# Reading a nanobody interface, one mutation at a time

The target is a protein from a Candidatus Saccharibacteria bacterium, annotated as containing the N-terminal domain of the ATP synthase F1 delta/epsilon subunit. The binder is a 114-residue nanobody.

Target sequence: MAFGKKKAAVAPKEEAKPQKKEELKDEKGKPLMHVKVYAPFKNYFDEPAYSISAENHTGPFDILPRHHNFMTLMSACEMKIVAPTGDKTIRITRAVMHVKADQVVVFLDV

Starting nanobody: QVQLQESGGGLVQAGGSLRLSCAASGSSISDGLVGWYRQAPGKQREFVAISFEDFSIPAGSVKGRFTISRDNAKNTVYLQMNSLEPEDTAVYYCNVRLNGDDYWGQGTQVTVSA

The predicted pose of the binder on its target:
């Protein structure tokens, strides 16, 4: 399945507690994922994004919303984040990226 | 605040095994990025193995020989070191990163003799 587009699980029940299996989307319905980029004592990014491009030992890779669970050690690269607020580039020397349930966490300077 | 205490280092002959432990206190480490790093004299600190949630990544030089694990109920991180080589001689450090904060232990010496 290209780009991990997942159907939001909606289970309509009479007056059940709210079900928050929401997939992030922009105003036009384009999928988003939440990206957090941390260094010790500094947050570099904490916003929704359309995509991340980076590199690991196998070469360049991209993460898009609905991606399966994934963790990788990133090698030196310029990590590009494409977001509704604009594109951002963060220089990576070594980092860990963890992807789960449309949440991307990048731990810098590992 | 998290405080980390390593133990289990020592002198061992090549081919032997050691298990390092890192006991954490102050806060739960279950949501943290945990890791082991090492530093040999005159060299930069290098990662040995890291783990987050149900994933772990060993450094290439120790893959297949070293295994990181954790016991969240005991708030403890482990490093099982097998098939030790003299090149593994270093001070080994436990590291935990929680919510952008970075915690290190004092280190434990591992010496592998030929």
């Amino acid at each position: 399945m290209a780009f991990g587009k997942k159907k939001a699980a909606v289970a309509p029940k009479e007056e059940a507690k709210p079900q928050k299996k929401e997939e992030l989307k922009d105003e036009k319905g384009k999928p988003l994922m939440h990206v957090k980029v941390y260094a010790p004592f500094k947050n570099y990014f904490d916003e929704p994004a359309y995509s991340i491009s980076a590199e690991n030992h196998t070469g360049p890779f991209d993460i898009l919303p609905r991606h399966h669970n994934f963790m990788t050690l990133m090698s030196a690269c310029e990590m590009k984040i494409v977001a509704p607020t604009g594109d951002k580039t963060i220089r990576i020397t070594r980092a860990v990226m963890h992807v789960k349930a449309d949440q991307v966490v990048v731990f810098l300077d590992v | 605040q998290v405080q980390l205490q390593e133990s289990g280092g020592g002198l061992v002959q090549a081919g032997g095994s050691l298990r390092l432990s890192c006991a954490a206190s102050g806060s739960s480490i279950s949501d943290g990025l945990v890791g082991w790093y090492r530093q040999a004299p005159g060299k930069q600190r290098e990662f040995v193995a890291i783990s987050f949630e149900d994933f772990s990544i060993p450094a290439g030089s120790v893959k297949g020989r070293f295994t990181i694990s954790r016991d969240n109920a005991k708030n403890t991180v482990y490093l099982q070191m097998n098939s030790l080589e003299p090149e593994d001689t270093a001070v080994y450090y436990c590291n935990v990163r929680l919510n952008g904060d970075d915690y290190w232990g004092q280190g434990t010496q591992v010496t592998v003799s030929a």

The site is built from strands and adjoining loops. Target residues N69 to L73, V96, H98 and K100 face the binder's CDR2, while P40, F41 and L108 face CDR3. Binder L33, in CDR1, lies against target F107, and framework residue Y37 against target V110. Numbering is sequential along each chain, without an antibody scheme.

All structures and binding outcomes here are computed, and none is measured. Each trial makes one mutation in the incumbent, the best design so far.

## Trial 1: I57W

The binder with I57W is predicted to be much weaker than the incumbent. In CDR2, isoleucine rests on target M71, T72 and L73. Tryptophan keeps all three and adds V96, which binder L33 now also reaches. However, binder I50 loses V96, F55 loses target F70, and E53 loses its salt bridge to target K100. The bulky ring may be displacing its neighbors.

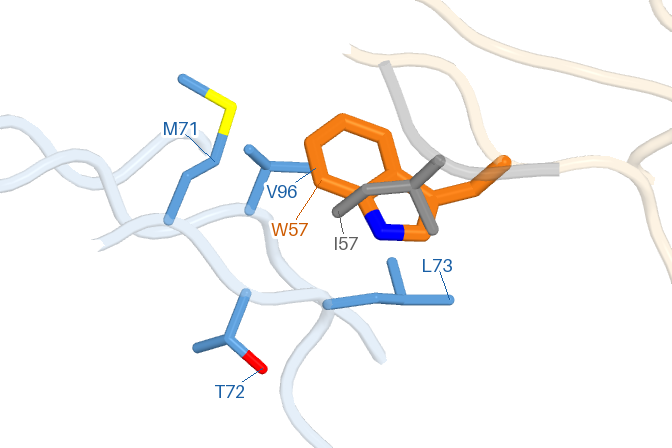
I57W beside target M71, T72, L73 and V96, with the old side chain in gray, the new one in orange and target residues in blue. These views use one predicted model apiece and draw its polar contacts as dashes; the text counts only contacts that most of the models share.

## Trial 2: F52W

F52W seems to hurt predicted binding. Both aromatic side chains sit against target M71, H98 and F107, so the contacts alone do not explain the drop. The larger ring may crowd this part of CDR2.

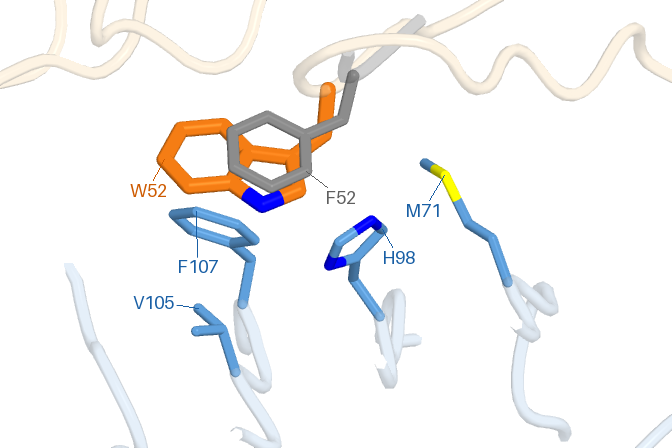
F52W with target M71, H98, V105 and F107.

## Trial 3: I50L

I50L probably improves binding, according to the prediction. This CDR2 residue trades target V96 for V110. Leucine has the same size as isoleucine but branches farther from the backbone, a shape that may fit this nonpolar surface better. The incumbent now carries L50.

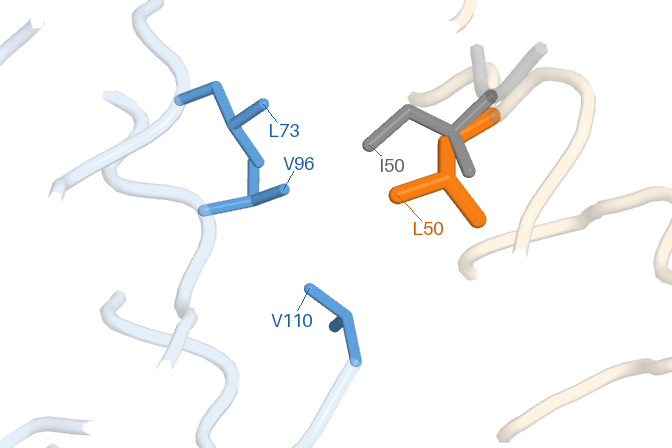
I50L with target L73, V96 and V110.

## Trial 4: I57M

For the binder carrying I57M, predicted association is disfavored relative to the incumbent. Methionine meets the same target residues as isoleucine, M71, T72 and L73, which leaves the loss unexplained. Perhaps a flexible chain fits them less snugly than a branched one.

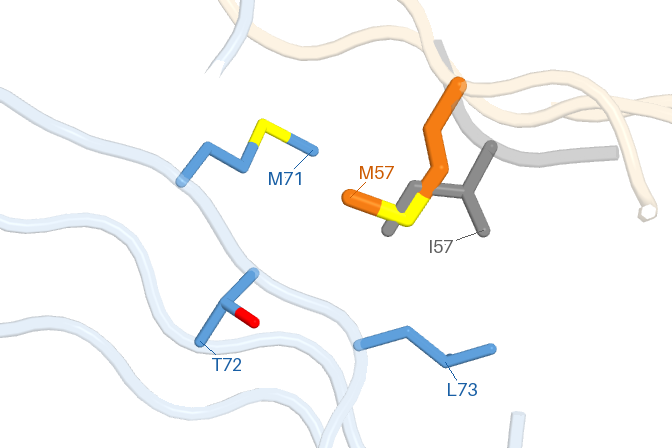
I57M with target M71, T72 and L73.

## Trial 5: F55V

The F55V variant underperforms the incumbent in modelled binding. The CDR2 phenylalanine spans target N69, F70, M71 and H98, whereas valine reaches only M71. Nonpolar character alone appears insufficient without the breadth of the ring.

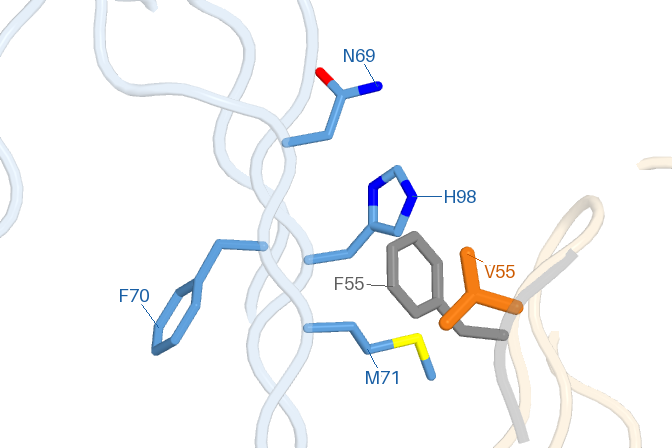
F55V with target N69, F70, M71 and H98.

## Trial 6: R97G

R97G gives a far weaker predicted binder than the incumbent. The CDR3 arginine lies against target P40 and donates a hydrogen bond to the backbone of L108. Glycine has no side chain for either job, and the variant cannot be placed reliably on the target, suggesting that arginine anchors the complex.

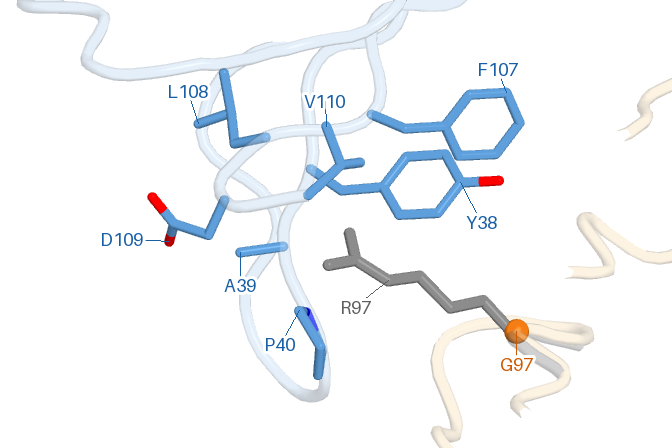
R97G laid onto the earlier design's pose, with target residues including P40, F107 and L108.

## Trial 7: I57V

I57V appears to reduce predicted binding. Valine keeps isoleucine's branching but is one carbon shorter. It retains target M71 and gives up T72 and L73, so that carbon probably supplies useful reach.

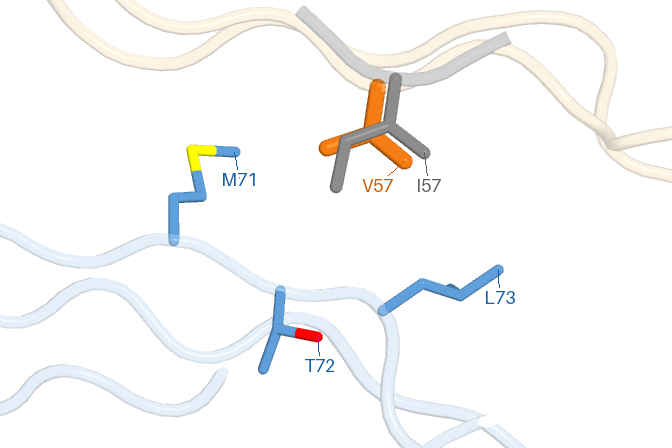
I57V with target M71, T72 and L73.

## Trial 8: I57N

I57N is expected to impair binding severely. Asparagine is roughly similar in size to isoleucine, but brings a polar amide to the position covering target M71, T72 and L73. No dependable binding geometry emerges. Burying an amide against largely nonpolar neighbors is a likely cost.

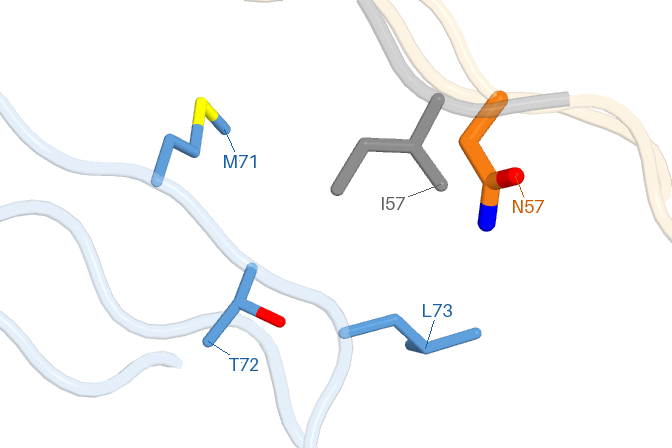
I57N with target M71, T72 and L73.

## Trial 9: E53P

With E53P, computed association is strongly disfavored relative to the incumbent. The CDR2 glutamate touches target H98 and forms a salt bridge with target K100; with proline, the binder's placement becomes uncertain. Proline both removes the charge and constrains the backbone, and this trial cannot separate the two effects.

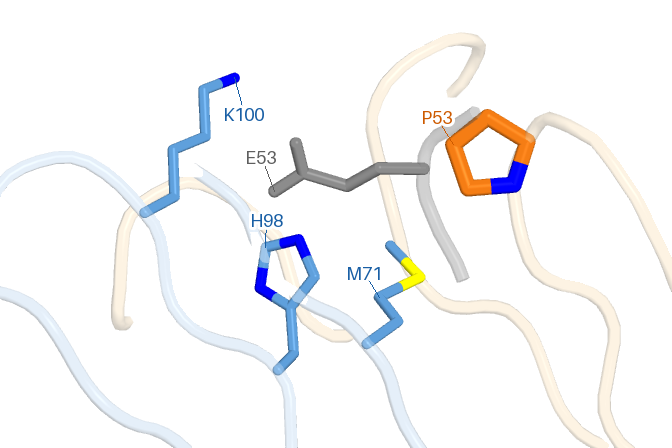
E53P with target M71, H98 and K100.

## Trial 10: R97K

The R97K variant's predicted binding falls far below the incumbent's. Lysine touches target F107 but lacks arginine's contact with P40 and its hydrogen bond to the L108 backbone. Binder D102 also loses target F41. Positive charge is preserved, so arginine's longer reach and flat, multi-donor guanidinium group are probably what matter.

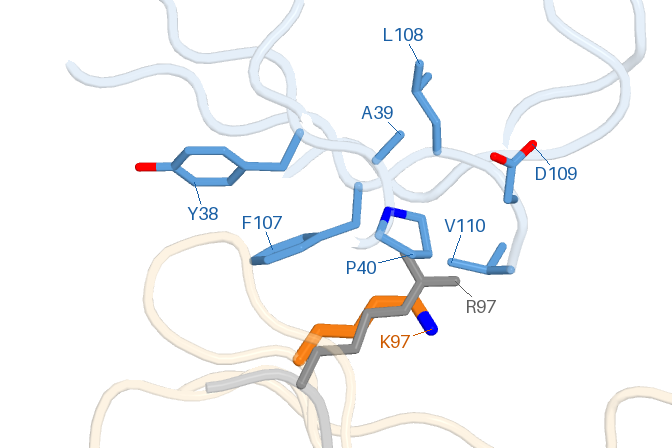
R97K with target residues including P40, F107 and L108.

## Trial 11: G100K

The binder with G100K is predicted to be stronger than the incumbent. Glycine in CDR3 makes a backbone-to-backbone hydrogen bond with target F41. Lysine keeps it and adds packing on target Y38 and F41, while binder N99 also gains Y38. Lysine's hydrocarbon stem can lie against aromatic rings, which plausibly explains the benefit. The new incumbent carries L50 and K100.

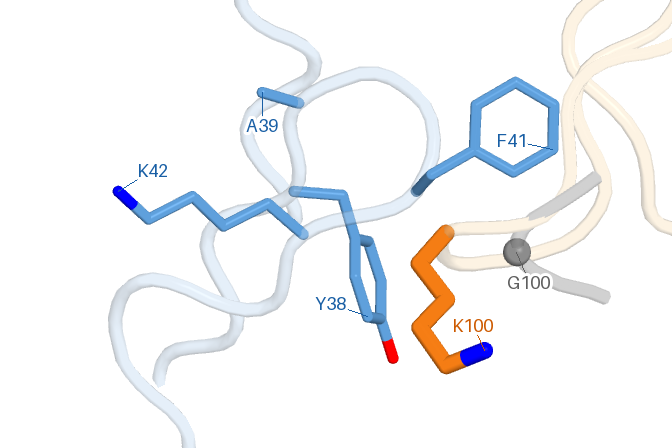
G100K with target Y38, A39, F41 and K42.

## Trial 12: D101G

D101G seems detrimental to predicted binding. The CDR3 aspartate only grazes target F41, and glycine makes no consistent contact, but the changes spread. Binder K100 loses its backbone bond to F41. Binder R97 loses F107 and a hydrogen bond to the Y38 backbone, both present in the current incumbent. It gains a bond to the target D109 backbone, and binder I57 gains V96, without making up the difference. Aspartate may help hold the loop in shape.

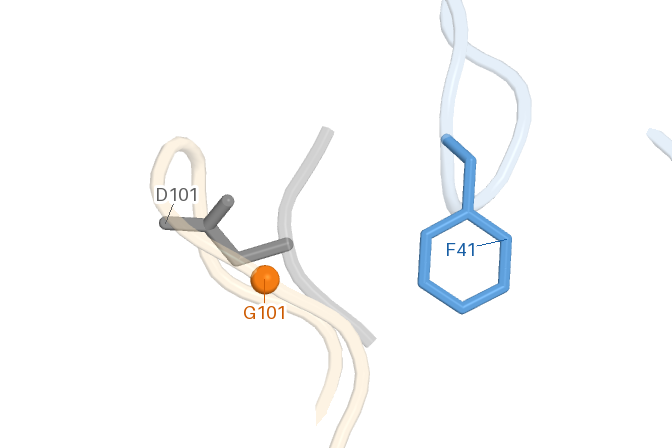
D101G with target F41.

## Trial 13: R97F

R97F probably impairs binding greatly, by the prediction. Arginine bonds to the backbones of target Y38 and L108 while resting on P40 and F107. A phenyl ring could offer packing but cannot donate those hydrogen bonds, and the variant finds no convincing position on the target.

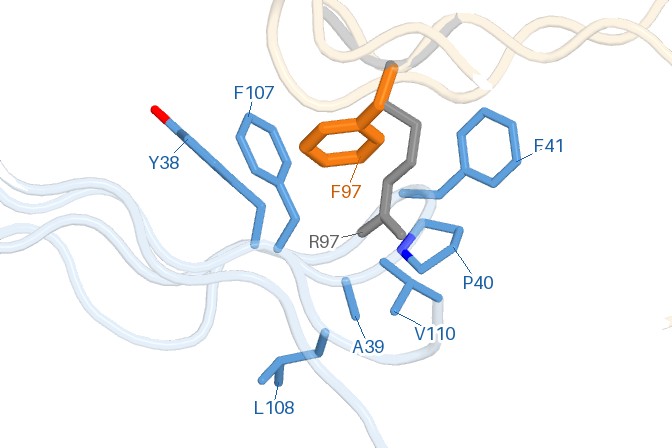
R97F laid onto the earlier design's pose, with target residues including Y38, P40, F107 and L108.

## Trial 14: F52M

For the binder carrying F52M, modelled association is favored over the incumbent. Methionine keeps target H98 and F107 but releases M71. Nearby, binder L33 gains V96, E53 now packs against target K100, and F55 loses H98. Taken with F52W, this suggests that a slimmer, more flexible side chain lets its neighbors settle better. M52 joins L50 and K100 in the incumbent.

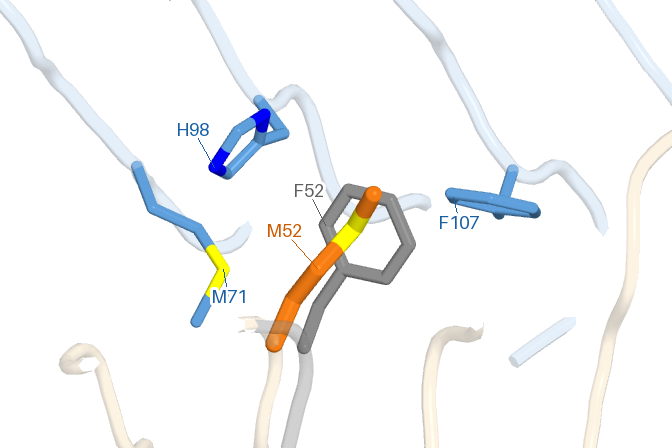
F52M with target M71, H98 and F107.

## Trial 15: K100Y

The K100Y variant greatly underperforms the incumbent in predicted binding. Binder K100 lies along target Y38 and F41 and keeps the backbone bond to F41. Tyrosine yields no trustworthy arrangement of the complex. Since glycine and lysine are both accommodated, a rigid ring may be too bulky here.

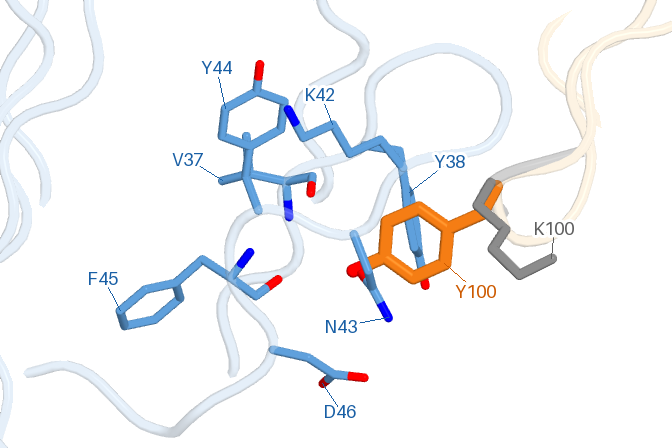
K100Y laid onto the earlier design's pose, with target residues including Y38, K42 and Y44.

## Trial 16: K100W

K100W produces a much weaker predicted binder than the incumbent. Tryptophan leaves target Y38 and F41 for Q103 and V105, and the nanobody shifts. Binder Y37 loses V110, M52 loses F107, and framework F47 trades R94 for V110, while binder D102 picks up Y38. As with tyrosine, the original arrangement seems unable to accommodate a large ring.

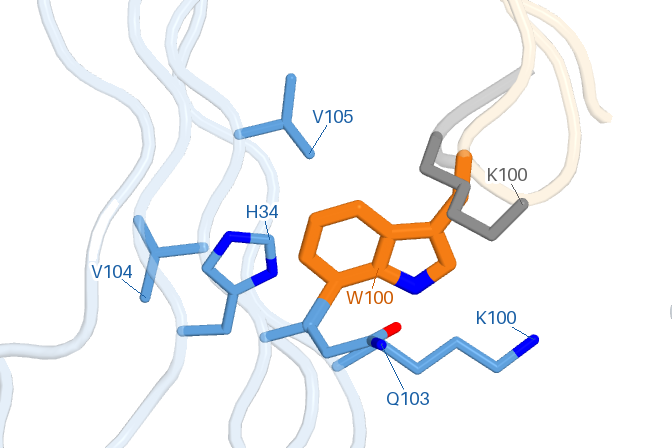
K100W with the old binder laid onto the new pose, near target residues including Q103 and V105.

## Trial 17: D102P

D102P appears to damage predicted binding badly. The CDR3 aspartate contacts target P40 and F41, whereas proline merely brushes P40, and the binder moves. Binder Y37 exchanges V110 for P40, F47 exchanges L73 for V110, L50 gains F107, and L33 loses V96. Proline's restricted backbone may distort the loop, though losing the aspartate could also contribute.

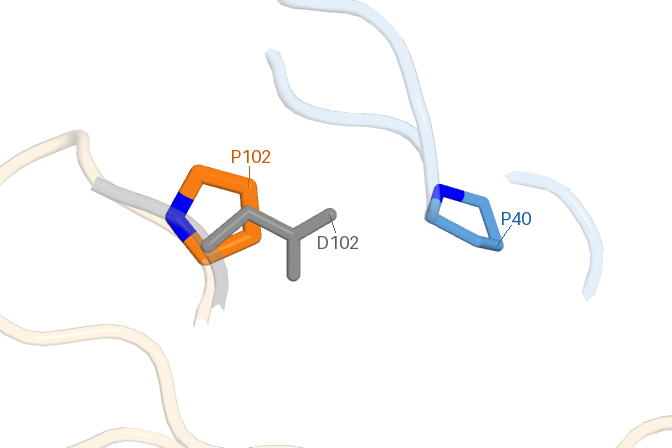
D102P with the old binder laid onto the new pose, beside target P40.

## Trial 18: R97I

R97I is expected to weaken binding sharply. Isoleucine touches target Y38 and F107, but loses P40 and both of arginine's hydrogen bonds to the target backbone, and the nanobody adopts a different pose. Nonpolar contact again seems a poor substitute for those directional bonds.

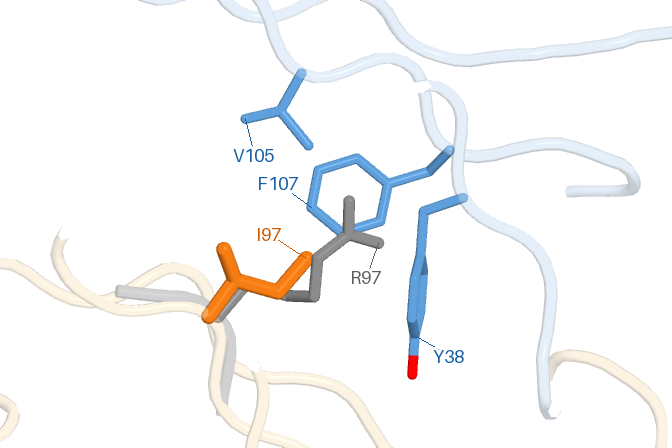
R97I with the old binder laid onto the new pose, beside target Y38, V105 and F107.

## The final design

The best design combines I50L, F52M and G100K. Its predicted binding is far better than that of the starting nanobody, and its interface is modelled with confidence.

Final nanobody: QVQLQESGGGLVQAGGSLRLSCAASGSSISDGLVGWYRQAPGKQREFVALSMEDFSIPAGSVKGRFTISRDNAKNTVYLQMNSLEPEDTAVYYCNVRLNKDDYWGQGTQVTVSA

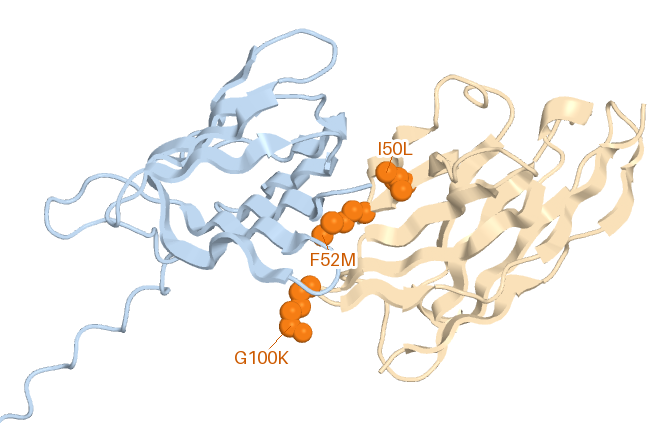
The whole final complex, with the target in pale blue, the binder in pale orange and side chains that differ from the start as orange spheres.

## What this target wants from a binder

In CDR3, the predictions favor arginine at position 97, bonding to the backbones of target Y38 and L108 and packing on P40 and F107. Every replacement tried, even lysine, fares far worse. Binder position 100 favors a flexible lysine along target Y38 and F41, with its backbone bond intact. The aspartates at 101 and 102 are worth keeping, possibly for loop shape.

In CDR2, the predictions favor nonpolar side chains of well-matched size: leucine at 50 against target V110, methionine at 52 against H98 and F107, phenylalanine at 55 across N69 to M71, and isoleucine at 57 across M71 to L73. Binder E53 supplies a salt bridge to target K100. Binder L33, Y37, F47 and N99 complete the interface, but no trial mutates them.

The predictions disfavor tryptophan at binder positions 52, 57 and 100, tyrosine at 100, shorter side chains at 55 and 57, methionine or a polar amide at 57, glycine at 101, and proline at 53 or 102. Added contacts appear most useful when they leave the existing hydrogen bonds and salt bridge in place.